# An antibody Fv against phage Eaf

The target, Eaf protein from a Salmonella phage: MSNIDKLNDHELVDLKRDIERELKRRAEGPKITTYYVVSCITDAQHFTDMDCALRCLKRVTEDLMEWVAESPENRDYVNRCTGIVGAKLQVEEMNLDHFNMCVAEKYFDDICYPPETAQ

The starting Fv: VH: QVQLVQSGAEVKKPGASVKVSCKASGYLNNYERINWMRQAPGQGLEWMGWILLKDGETTYADKFQGRVTFTLDTSISTAYMELSRLRSDDTAVYYCARQNPSSRYRPGDSFIWGQGTLVTVSS VL: DVVMTQSPLSLPVTLGQPASISCRSSQSLVNFRGYIKLHWYLQKPGQSPQLLIYLASNRASGVPDRFSGSGSGTDFTLKISRVEAEDVGVYYCMQNKGLTLTFGQGTKLEIK

Here is the predicted structure of the unmutated complex.
């Protein structure tokens, strides 16, 4: 360890920031999982299964189409507020610690839209 | 599990700026938003806007557009709200709140609130 | 913006009696996925707001069953079947249907 009683205040602040960054990196662990996010407007649904995510994307797009068709007010809202008119699917990665937090907070949906057998 | 800890109370003169910090004790998902609210003494809650963690995208309430700025330092899990050109009617408790995206298993609007930061603007 | 209007703004209630708070929005709070984005918060004296009811009618964890929410579209009601001393505070409805959030003005519940 360097002799910390010889550091000026600026150097102490820099060292604290470096320590905090390294501790955060260690707590996050290595990247270990790929997951899928279907987002539209402010909703973001998380999946570990690509097939479920794709079916969700289809359903969200259909819901948006129906909602926009219901009234000019809904259409104006989408045009004005989101900057994002349609749903999107994104492929993401997260570290084990972040994955465990998402599991604990129930971010991942286990049920597909619609079930595969309901064709 | 995630706690939000805000910076301490501040006293400012009219015309100054204030920057309130909001540090998360846990990890925040990129699709979460940090919302900012305020409450003047004896008054109701007023929403100021949010910032999306993924890319720093912001939405400001019309009343504060042009005077408020939200920023992030993701390396230390901290969000900031800066309000400029302060007036005496900006005296309030300012709150940050974590907002999760909705899902069928999680209440989509469960906010985790910071403890609040009193900002007093007086001559 | 969505305007949220609460009534009454002041609600003195005798202990043990029911209480009812109304919230009206200037537009439907049903989002494009069919969820009613209306929520109720209680702010007890000296505390941050705490969630009571989410999505119009669902009680948050730990909230007593004497609290109930109902309504659809633009008209919403929070009911307390029997008011207790710990129910004192300011009740807010809040909407987050889209990109913005709006709180009602608040209803101050007091024991008379």
């Amino acid at each position: 360890m360097s002799n910390i009683d010889k550091l000026n205040d600026h150097e102490l602040v820099d060292l604290k920031r470096d320590i905090e960054r390294e501790l955060k990196r260690r707590a996050e662990g290595p990247k270990i999982t790929t997951y899928y996010v279907v987002s539209c407007i402010t909703d973001a649904q998380h999946f570990t299964d690509m097939d479920c995510a794709l079916r969700c994307l289809k359903r969200v797009t259909e819901d948006l189409m129906e909602w926009v068709a219901e009234s000019p007010e809904n259409r104006d809202y989408v045009n004005r507020c989101t900057g994002i008119v349609g749903a999107k699917l994104q492929v993401e990665e997260m570290n084990l610690d972040h994955f465990n937090m998402c599991v604990a907070e129930k971010y991942f949906d286990d049920i597909c839209y619609p079930p595969e057998t309901a064709q | 599990q995630v706690q939000l800890v805000q910076s301490g109370a501040e006293v400012k003169k009219p015309g100054a700026s204030v920057k309130v910090s909001c540090k998360a004790s846990g990890y925040l998902n990129n699709y979460e938003r940090i919302n900012w609210m305020r409450q003047a003494p004896g008054q109701g809650l007023e929403w100021m806007g949010w910032i999306l963690l993924k890319d720093g995208e912001t939405t400001y309430a019309d009343k504060f557009q042009g005077r408020v700025t939200f920023t992030l330092d993701t390396s230390i899990s901290t969000a900031y709200m800066e309000l400029s050109r302060l007036r005496s009617d900006d005296t309030a408790v300012y709150y940050c709140a974590r907002q999760n995206p909705s899902s069928r298993y999680r209440p989509g609007d469960s906010f985790i609130w910071g403890q609040g930061t009193l900002v007093t603007v007086s001559s | 913006d969505v305007v949220m209007t609460q009534s009454p703004l002041s609600l003195p209630v005798t202990l043990g009696q029911p209480a009812s708070i109304s919230c009206r929005s200037s537009q439907s709070l049903v989002n494009f996925r069919g969820y009613i984005k209306l929520h109720w918060y209680l702010q007890k004296p000296g505390q941050s707001p705490q969630l009571l009811i989410y999505l119009a009618s669902n009680r948050a964890s730990g909230v007593p069953d004497r609290f109930s929410g109902s309504g659809s579209g633009t008209d919403f009601t929070l009911k307390i079947s029997r008011v207790e001393a710990e129910d004192v505070g300011v009740y807010y409805c809040m909407q987050n249907k889209g990109l913005t959030l709006t709180f009602g003005q608040g209803t101050k519940l007091e024991i008379k």

Numbering runs sequentially along each chain. The heavy chain covered the target's strand residues Val37, His46 and Glu92, a helix bearing His98 and Glu105, and the loop around Tyr107. The light chain met a largely hydrophobic patch around target Trp67. All structures and changes in binding described here were computed, not measured.

## CDR-H1 and the neighbouring loops

The first mutant changed heavy-chain tyrosine 27 to leucine and light-chain valine 30 to tyrosine. The old tyrosine lay against target His98 and Met101, while the valine grazed Trp67. Predicted affinity increased slightly, making this the running best. Leu27 traded target Met101 for Asp97 and Tyr30 stayed peripheral, leaving the gain without an obvious explanation.

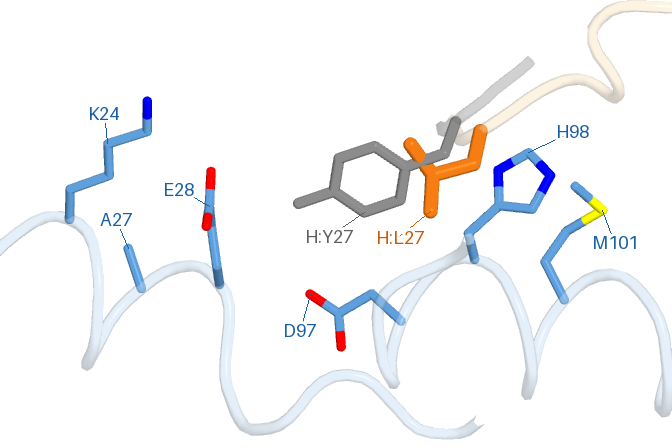
Heavy-chain tyrosine 27 (gray, old) to leucine (orange, new), with target Asp97, His98 and Met101 in blue. Throughout, dashed lines are the polar contacts of just the one model drawn; the text goes by what most predictions agree on, which may be fewer bonds.

Next came heavy-chain leucine 27 to tyrosine, asparagine 100 to leucine and serine 103 to asparagine. Leu27 had touched target Asp97 and His98; the other two hydrogen-bonded to Tyr107 and the Lys106 backbone, respectively. Predicted affinity was about the same, and the changes were dropped. Tyr27 regained target Met101 and Asn103 bonded to the Lys106 and Tyr107 backbones, perhaps offsetting the hydrogen bond Leu100 could not make.

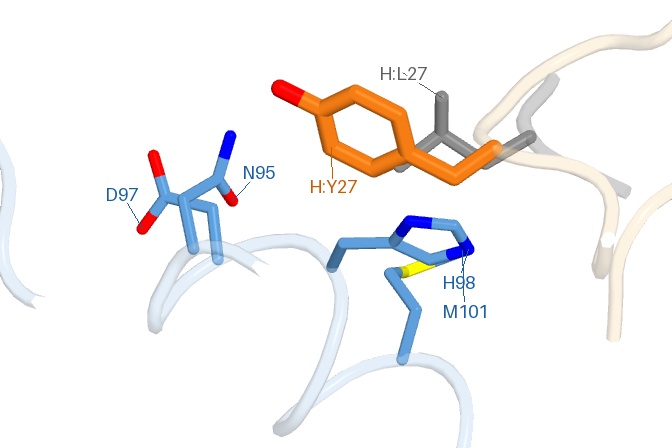
Heavy-chain leucine 27 to tyrosine, beside target Asp97, His98 and Met101.

Heavy-chain leucine 27 to tyrosine was then combined with heavy-chain glutamate 32 to aspartate and light-chain tyrosine 30 to leucine. The outgoing residues respectively touched the target's His98 helix, bonded to Tyr107 and brushed Trp67. A slight predicted gain carried all three forward. Tyr27 again reached target Met101, the shorter Asp32 kept the Tyr107 bond, and Leu30 remained marginal. No single change could be credited.

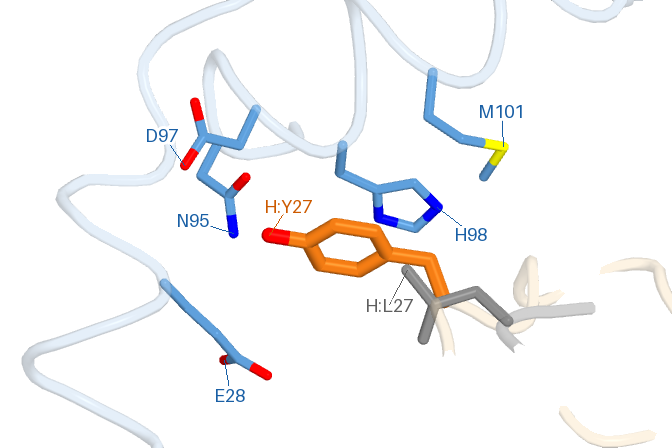
Heavy-chain leucine 27 to tyrosine, near target Asn95, Asp97, His98 and Met101.

## CDR-H3 and CDR-L3

Another mutant changed heavy-chain lysine 54 to tyrosine, asparagine 100 to lysine and serine 103 to threonine. The originals formed a salt bridge with target Glu92, bonded to Tyr107 and skimmed Asp109, respectively. Predicted affinity hardly moved, so the running best stood. In a shifted pose, Tyr54 hydrogen-bonded to target Gln90 and Glu92, Lys100 paired with Glu105, and Thr103 met Gln45 and Asp110. Contacts lost at target Asp97 and His98 may have cancelled any benefit.

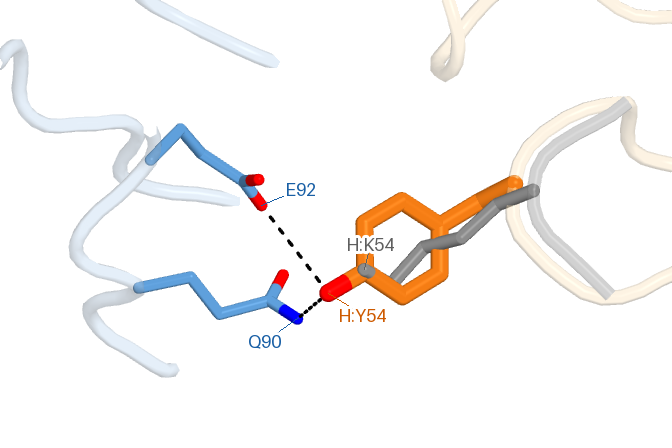
Heavy-chain lysine 54 to tyrosine, with target Gln90 and Glu92.

Heavy-chain asparagine 100 to leucine and serine 103 to asparagine returned, alongside light-chain asparagine 31 to aspartate and lysine 97 to phenylalanine. The old heavy-chain pair sat at target Tyr107 and Asp109, and both light-chain residues only grazed Trp67. Predicted affinity was higher, and this became the running best.

Light-chain Phe97 rested against target Trp67 and Tyr77, while light-chain Asp31 stayed peripheral. Heavy-chain Leu100 lay on target Tyr107, and Asn103 bonded to that loop's backbone. Since the heavy-chain pair had appeared in a neutral mutant, the new aromatic packing was a plausible cause, though it was never isolated.

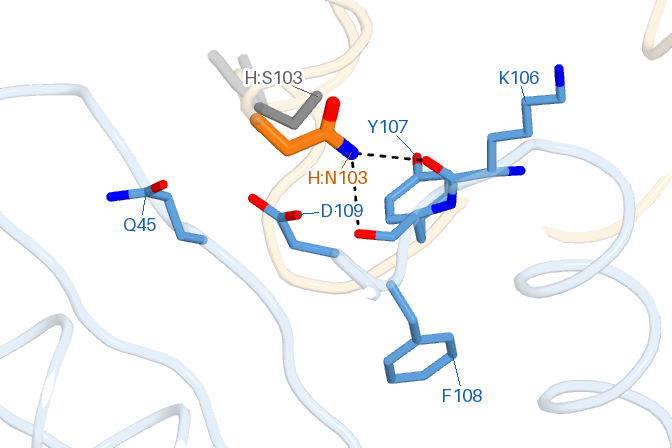
Heavy-chain serine 103 to asparagine, beside target Lys106, Tyr107 and Asp109.

The following mutant combined heavy-chain glycine 26 to leucine and arginine 98 to asparagine with light-chain glycine 98 to methionine and leucine 99 to valine. In that order, the originals brushed target Met101, engaged Glu105 and Tyr107, bonded to Tyr77, and touched Cys81. With no real predicted gain or loss, it was set aside. Leu26 met target Met101, and Met98 reached Ile41, Trp67 and Tyr77. That packing may have compensated for the arginine's lost salt bridge and the looser fit of Val99.

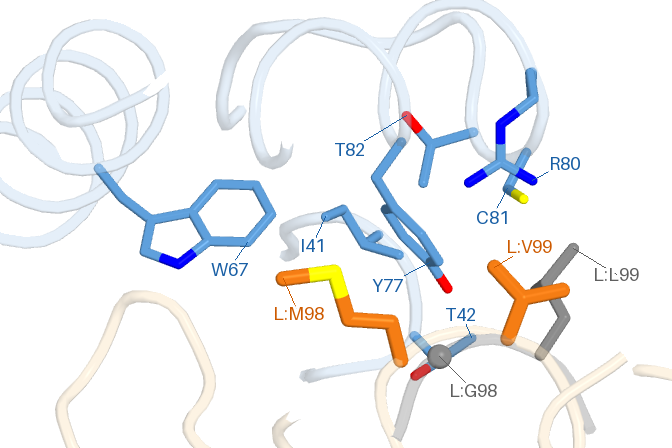
Light-chain glycine 98 to methionine and leucine 99 to valine, among target Ile41, Trp67, Tyr77 and Cys81.

## The strand face and CDR-L2

Heavy-chain tyrosine 31 to valine, aspartate 32 to isoleucine and arginine 33 to lysine came with light-chain glycine 98 to isoleucine. Tyr31 had covered target Val37, Ala44 and His46 while hydrogen-bonding to Gln90 and Glu92. The others had bonded to target Tyr107, the Thr42 backbone and Tyr77, respectively. The predicted loss was large, and nothing was kept.

All three heavy-chain positions lost their hydrogen bonds, and the salt bridges to target Glu92 and Glu105 disappeared. Dismantling this polar network probably outweighed the packing of Ile98 against target Trp67 and Tyr77.

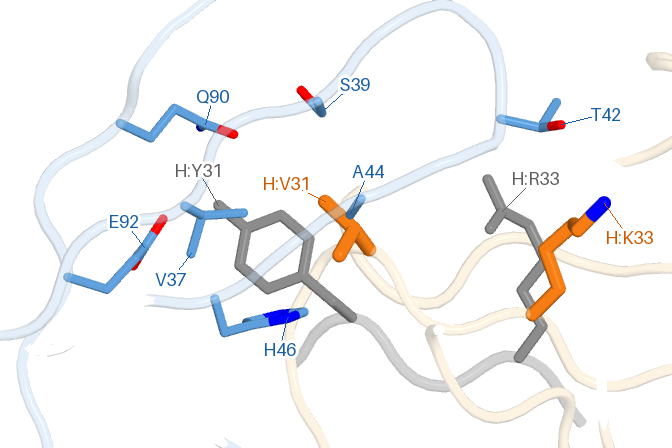
Heavy-chain tyrosine 31 to valine and arginine 33 to lysine, with target Val37, Thr42, His46 and Glu92.

Light-chain alanine 60 to aspartate altered a residue with no lasting target contact. Predicted affinity was essentially unchanged, and the alanine stayed. The aspartate also made no steady contact, presumably sitting too far away for its charge to matter.

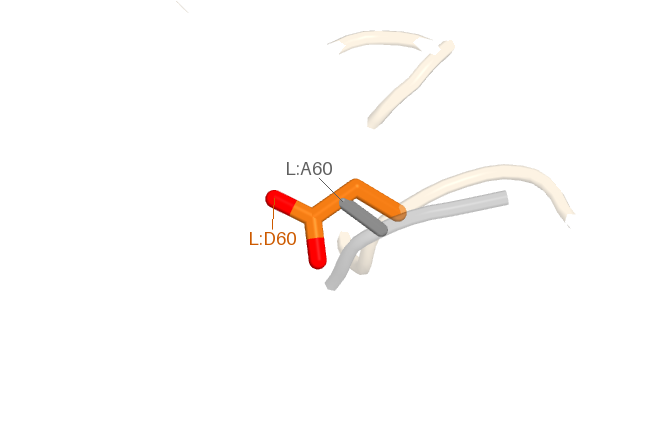
Light-chain alanine 60 to aspartate, with no target residue near enough to draw.

## Across the heavy-chain loops

Heavy-chain asparagine 29 to proline, glycine 56 to serine and arginine 104 to serine were joined by light-chain aspartate 31 to asparagine. Asn29 had bonded to target His98 and Tyr107, and Arg104 to Asp109 and the Ile111 backbone; the others made little or no contact. Predicted affinity held level, leaving the running best in place. Pro29 leaned on target Cys102 and Tyr107, and Ser104 hydrogen-bonded to Asp109, apparently adequate substitutes.

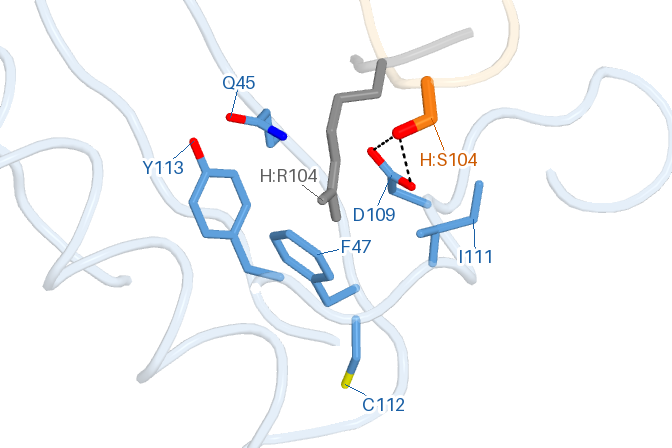
Heavy-chain arginine 104 to serine, near target Asp109, Ile111 and Tyr113.

Heavy-chain asparagine 29 to proline was also tried alone, replacing the partner of target His98 and Tyr107. Predicted affinity was again similar, and the change was not retained. The ring touched target Met101, Cys102 and Tyr107, suggesting that nonpolar contact could stand in for hydrogen bonds here.

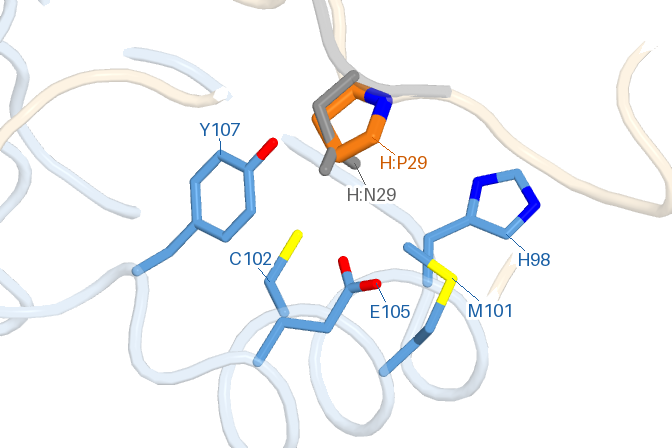
Heavy-chain asparagine 29 to proline, with target His98, Met101, Cys102 and Tyr107.

Heavy-chain leucine 53 to proline changed a CDR-H2 residue with no stable target partner. Predicted affinity increased, giving a new running best. Pro53 had no partner either, although heavy-chain Val2 now met target Met101 and Glu105 and some CDR-H3 contacts lapsed. Proline restricts the backbone and may have favored a useful loop shape, but the contacts did not establish why it helped.

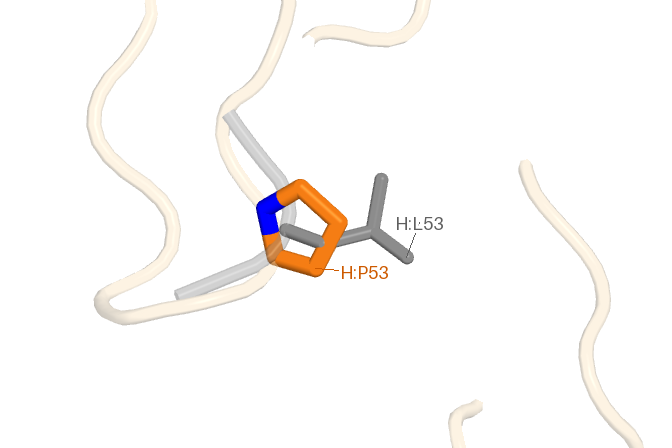
Heavy-chain leucine 53 to proline, with no target residue within drawing range.

Heavy-chain asparagine 29 to glutamine lengthened the amide that bonded to target His98 and Tyr107. It made little difference to predicted affinity, so asparagine remained. Gln29 bonded to target His98 and Glu105 while still touching Tyr107, seemingly an even exchange.

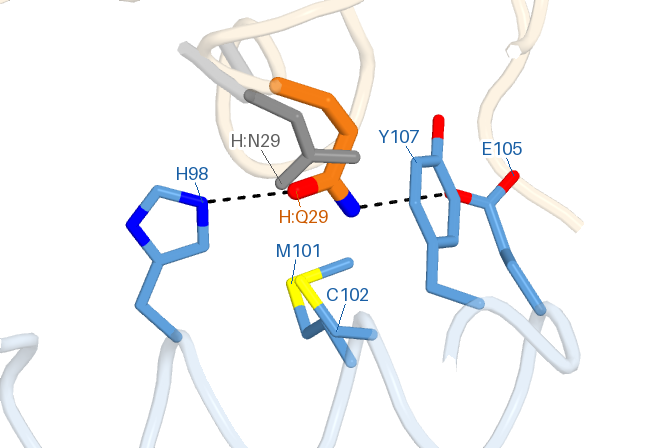
Heavy-chain asparagine 29 to glutamine, beside target His98, Glu105 and Tyr107.

A further mutant carried heavy-chain asparagine 29 to leucine, tyrosine 31 to histidine and arginine 104 to serine, plus light-chain aspartate 31 to asparagine. The originals met, in order, target His98 and Tyr107, the strand face, Asp109 and Ile111, and the fringe of Trp67. Predicted affinity decreased, and the mutant was dropped.

His31 preserved the ring packing and the bond to target Glu92, but not that to Gln90. Leu29 touched target Cys102 and Tyr107 without hydrogen bonds. Because the other two changes had been tolerated in an earlier combination, these were the likelier causes.

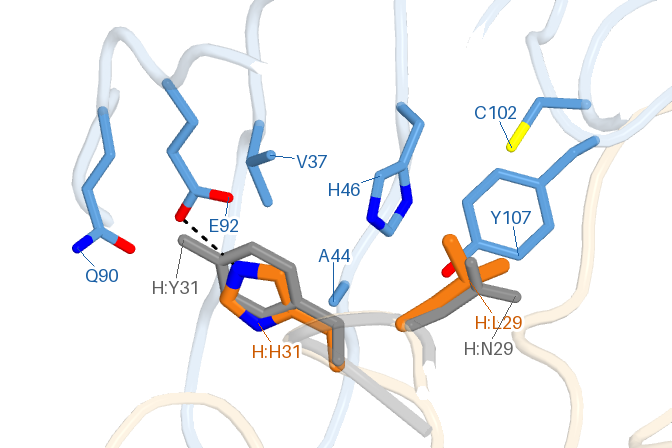
Heavy-chain tyrosine 31 to histidine and asparagine 29 to leucine, with target His46, Gln90, Glu92 and Tyr107.

Heavy-chain asparagine 29 to phenylalanine, leucine 100 to glutamate, arginine 104 to serine and serine 110 to lysine were made together. Asn29 and Leu100 had both touched target Tyr107, Arg104 had paired with Asp109, and Ser110 had no steady partner. Predicted affinity was far lower, and the running best stood.

The pose shifted, leaving Phe29, Glu100 and Lys110 without stable contacts, while Ser104 bonded to the target backbone from Ile111 to Tyr113. Bulk at position 29 or an acid near target Glu105 may have disturbed the fit, but their effects could not be separated.

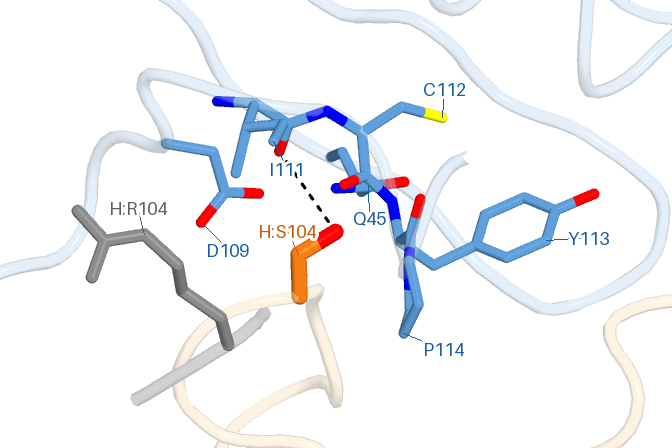
Heavy-chain arginine 104 to serine, alongside target Ile111, Cys112 and Tyr113.

## The whole interface

The best design overall was the mutant that introduced heavy-chain Pro53: VH: QVQLVQSGAEVKKPGASVKVSCKASGYLNNYDRINWMRQAPGQGLEWMGWILPKDGETTYADKFQGRVTFTLDTSISTAYMELSRLRSDDTAVYYCARQLPSNRYRPGDSFIWGQGTLVTVSS VL: DVVMTQSPLSLPVTLGQPASISCRSSQSLLDFRGYIKLHWYLQKPGQSPQLLIYLASNRASGVPDRFSGSGSGTDFTLKISRVEAEDVGVYYCMQNFGLTLTFGQGTKLEIK

Its predicted affinity was far higher than the start's. It also carried heavy-chain Asp32, Leu100 and Asn103, and light-chain Leu30, Asp31 and Phe97.

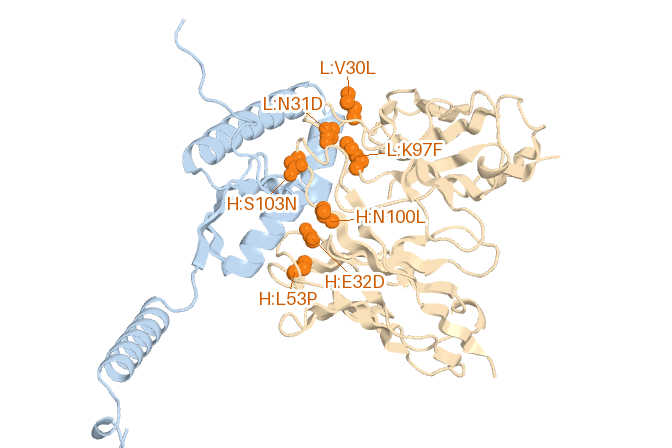
The final complex, with the target pale blue, the binder pale orange and side chains differing from the start as orange spheres.

The predictions favored aromatic rings on separate target patches: heavy-chain Tyr31 on the strands, bonding to Gln90 and Glu92, and light-chain Phe32 and Phe97 around Trp67, although Phe32 was never varied. Target Tyr107 was best surrounded by mixed chemistry, with heavy-chain Asn29 and Asp32 supplying hydrogen bonds, Leu100 and Pro101 nonpolar packing, and Asn103 bonds to the backbone. Proline was favored at heavy-chain position 53, outside direct contact.

Heavy-chain Lys54, Arg98 and Arg104 complemented target Glu92, Glu105 and Asp109, though each was replaceable in some combination. The predictions argued against stripping the hydrogen bonds from heavy-chain positions 31 to 33 together, and against combinations that replaced heavy-chain Tyr31 or put a bulky ring and an acid at positions facing target Tyr107.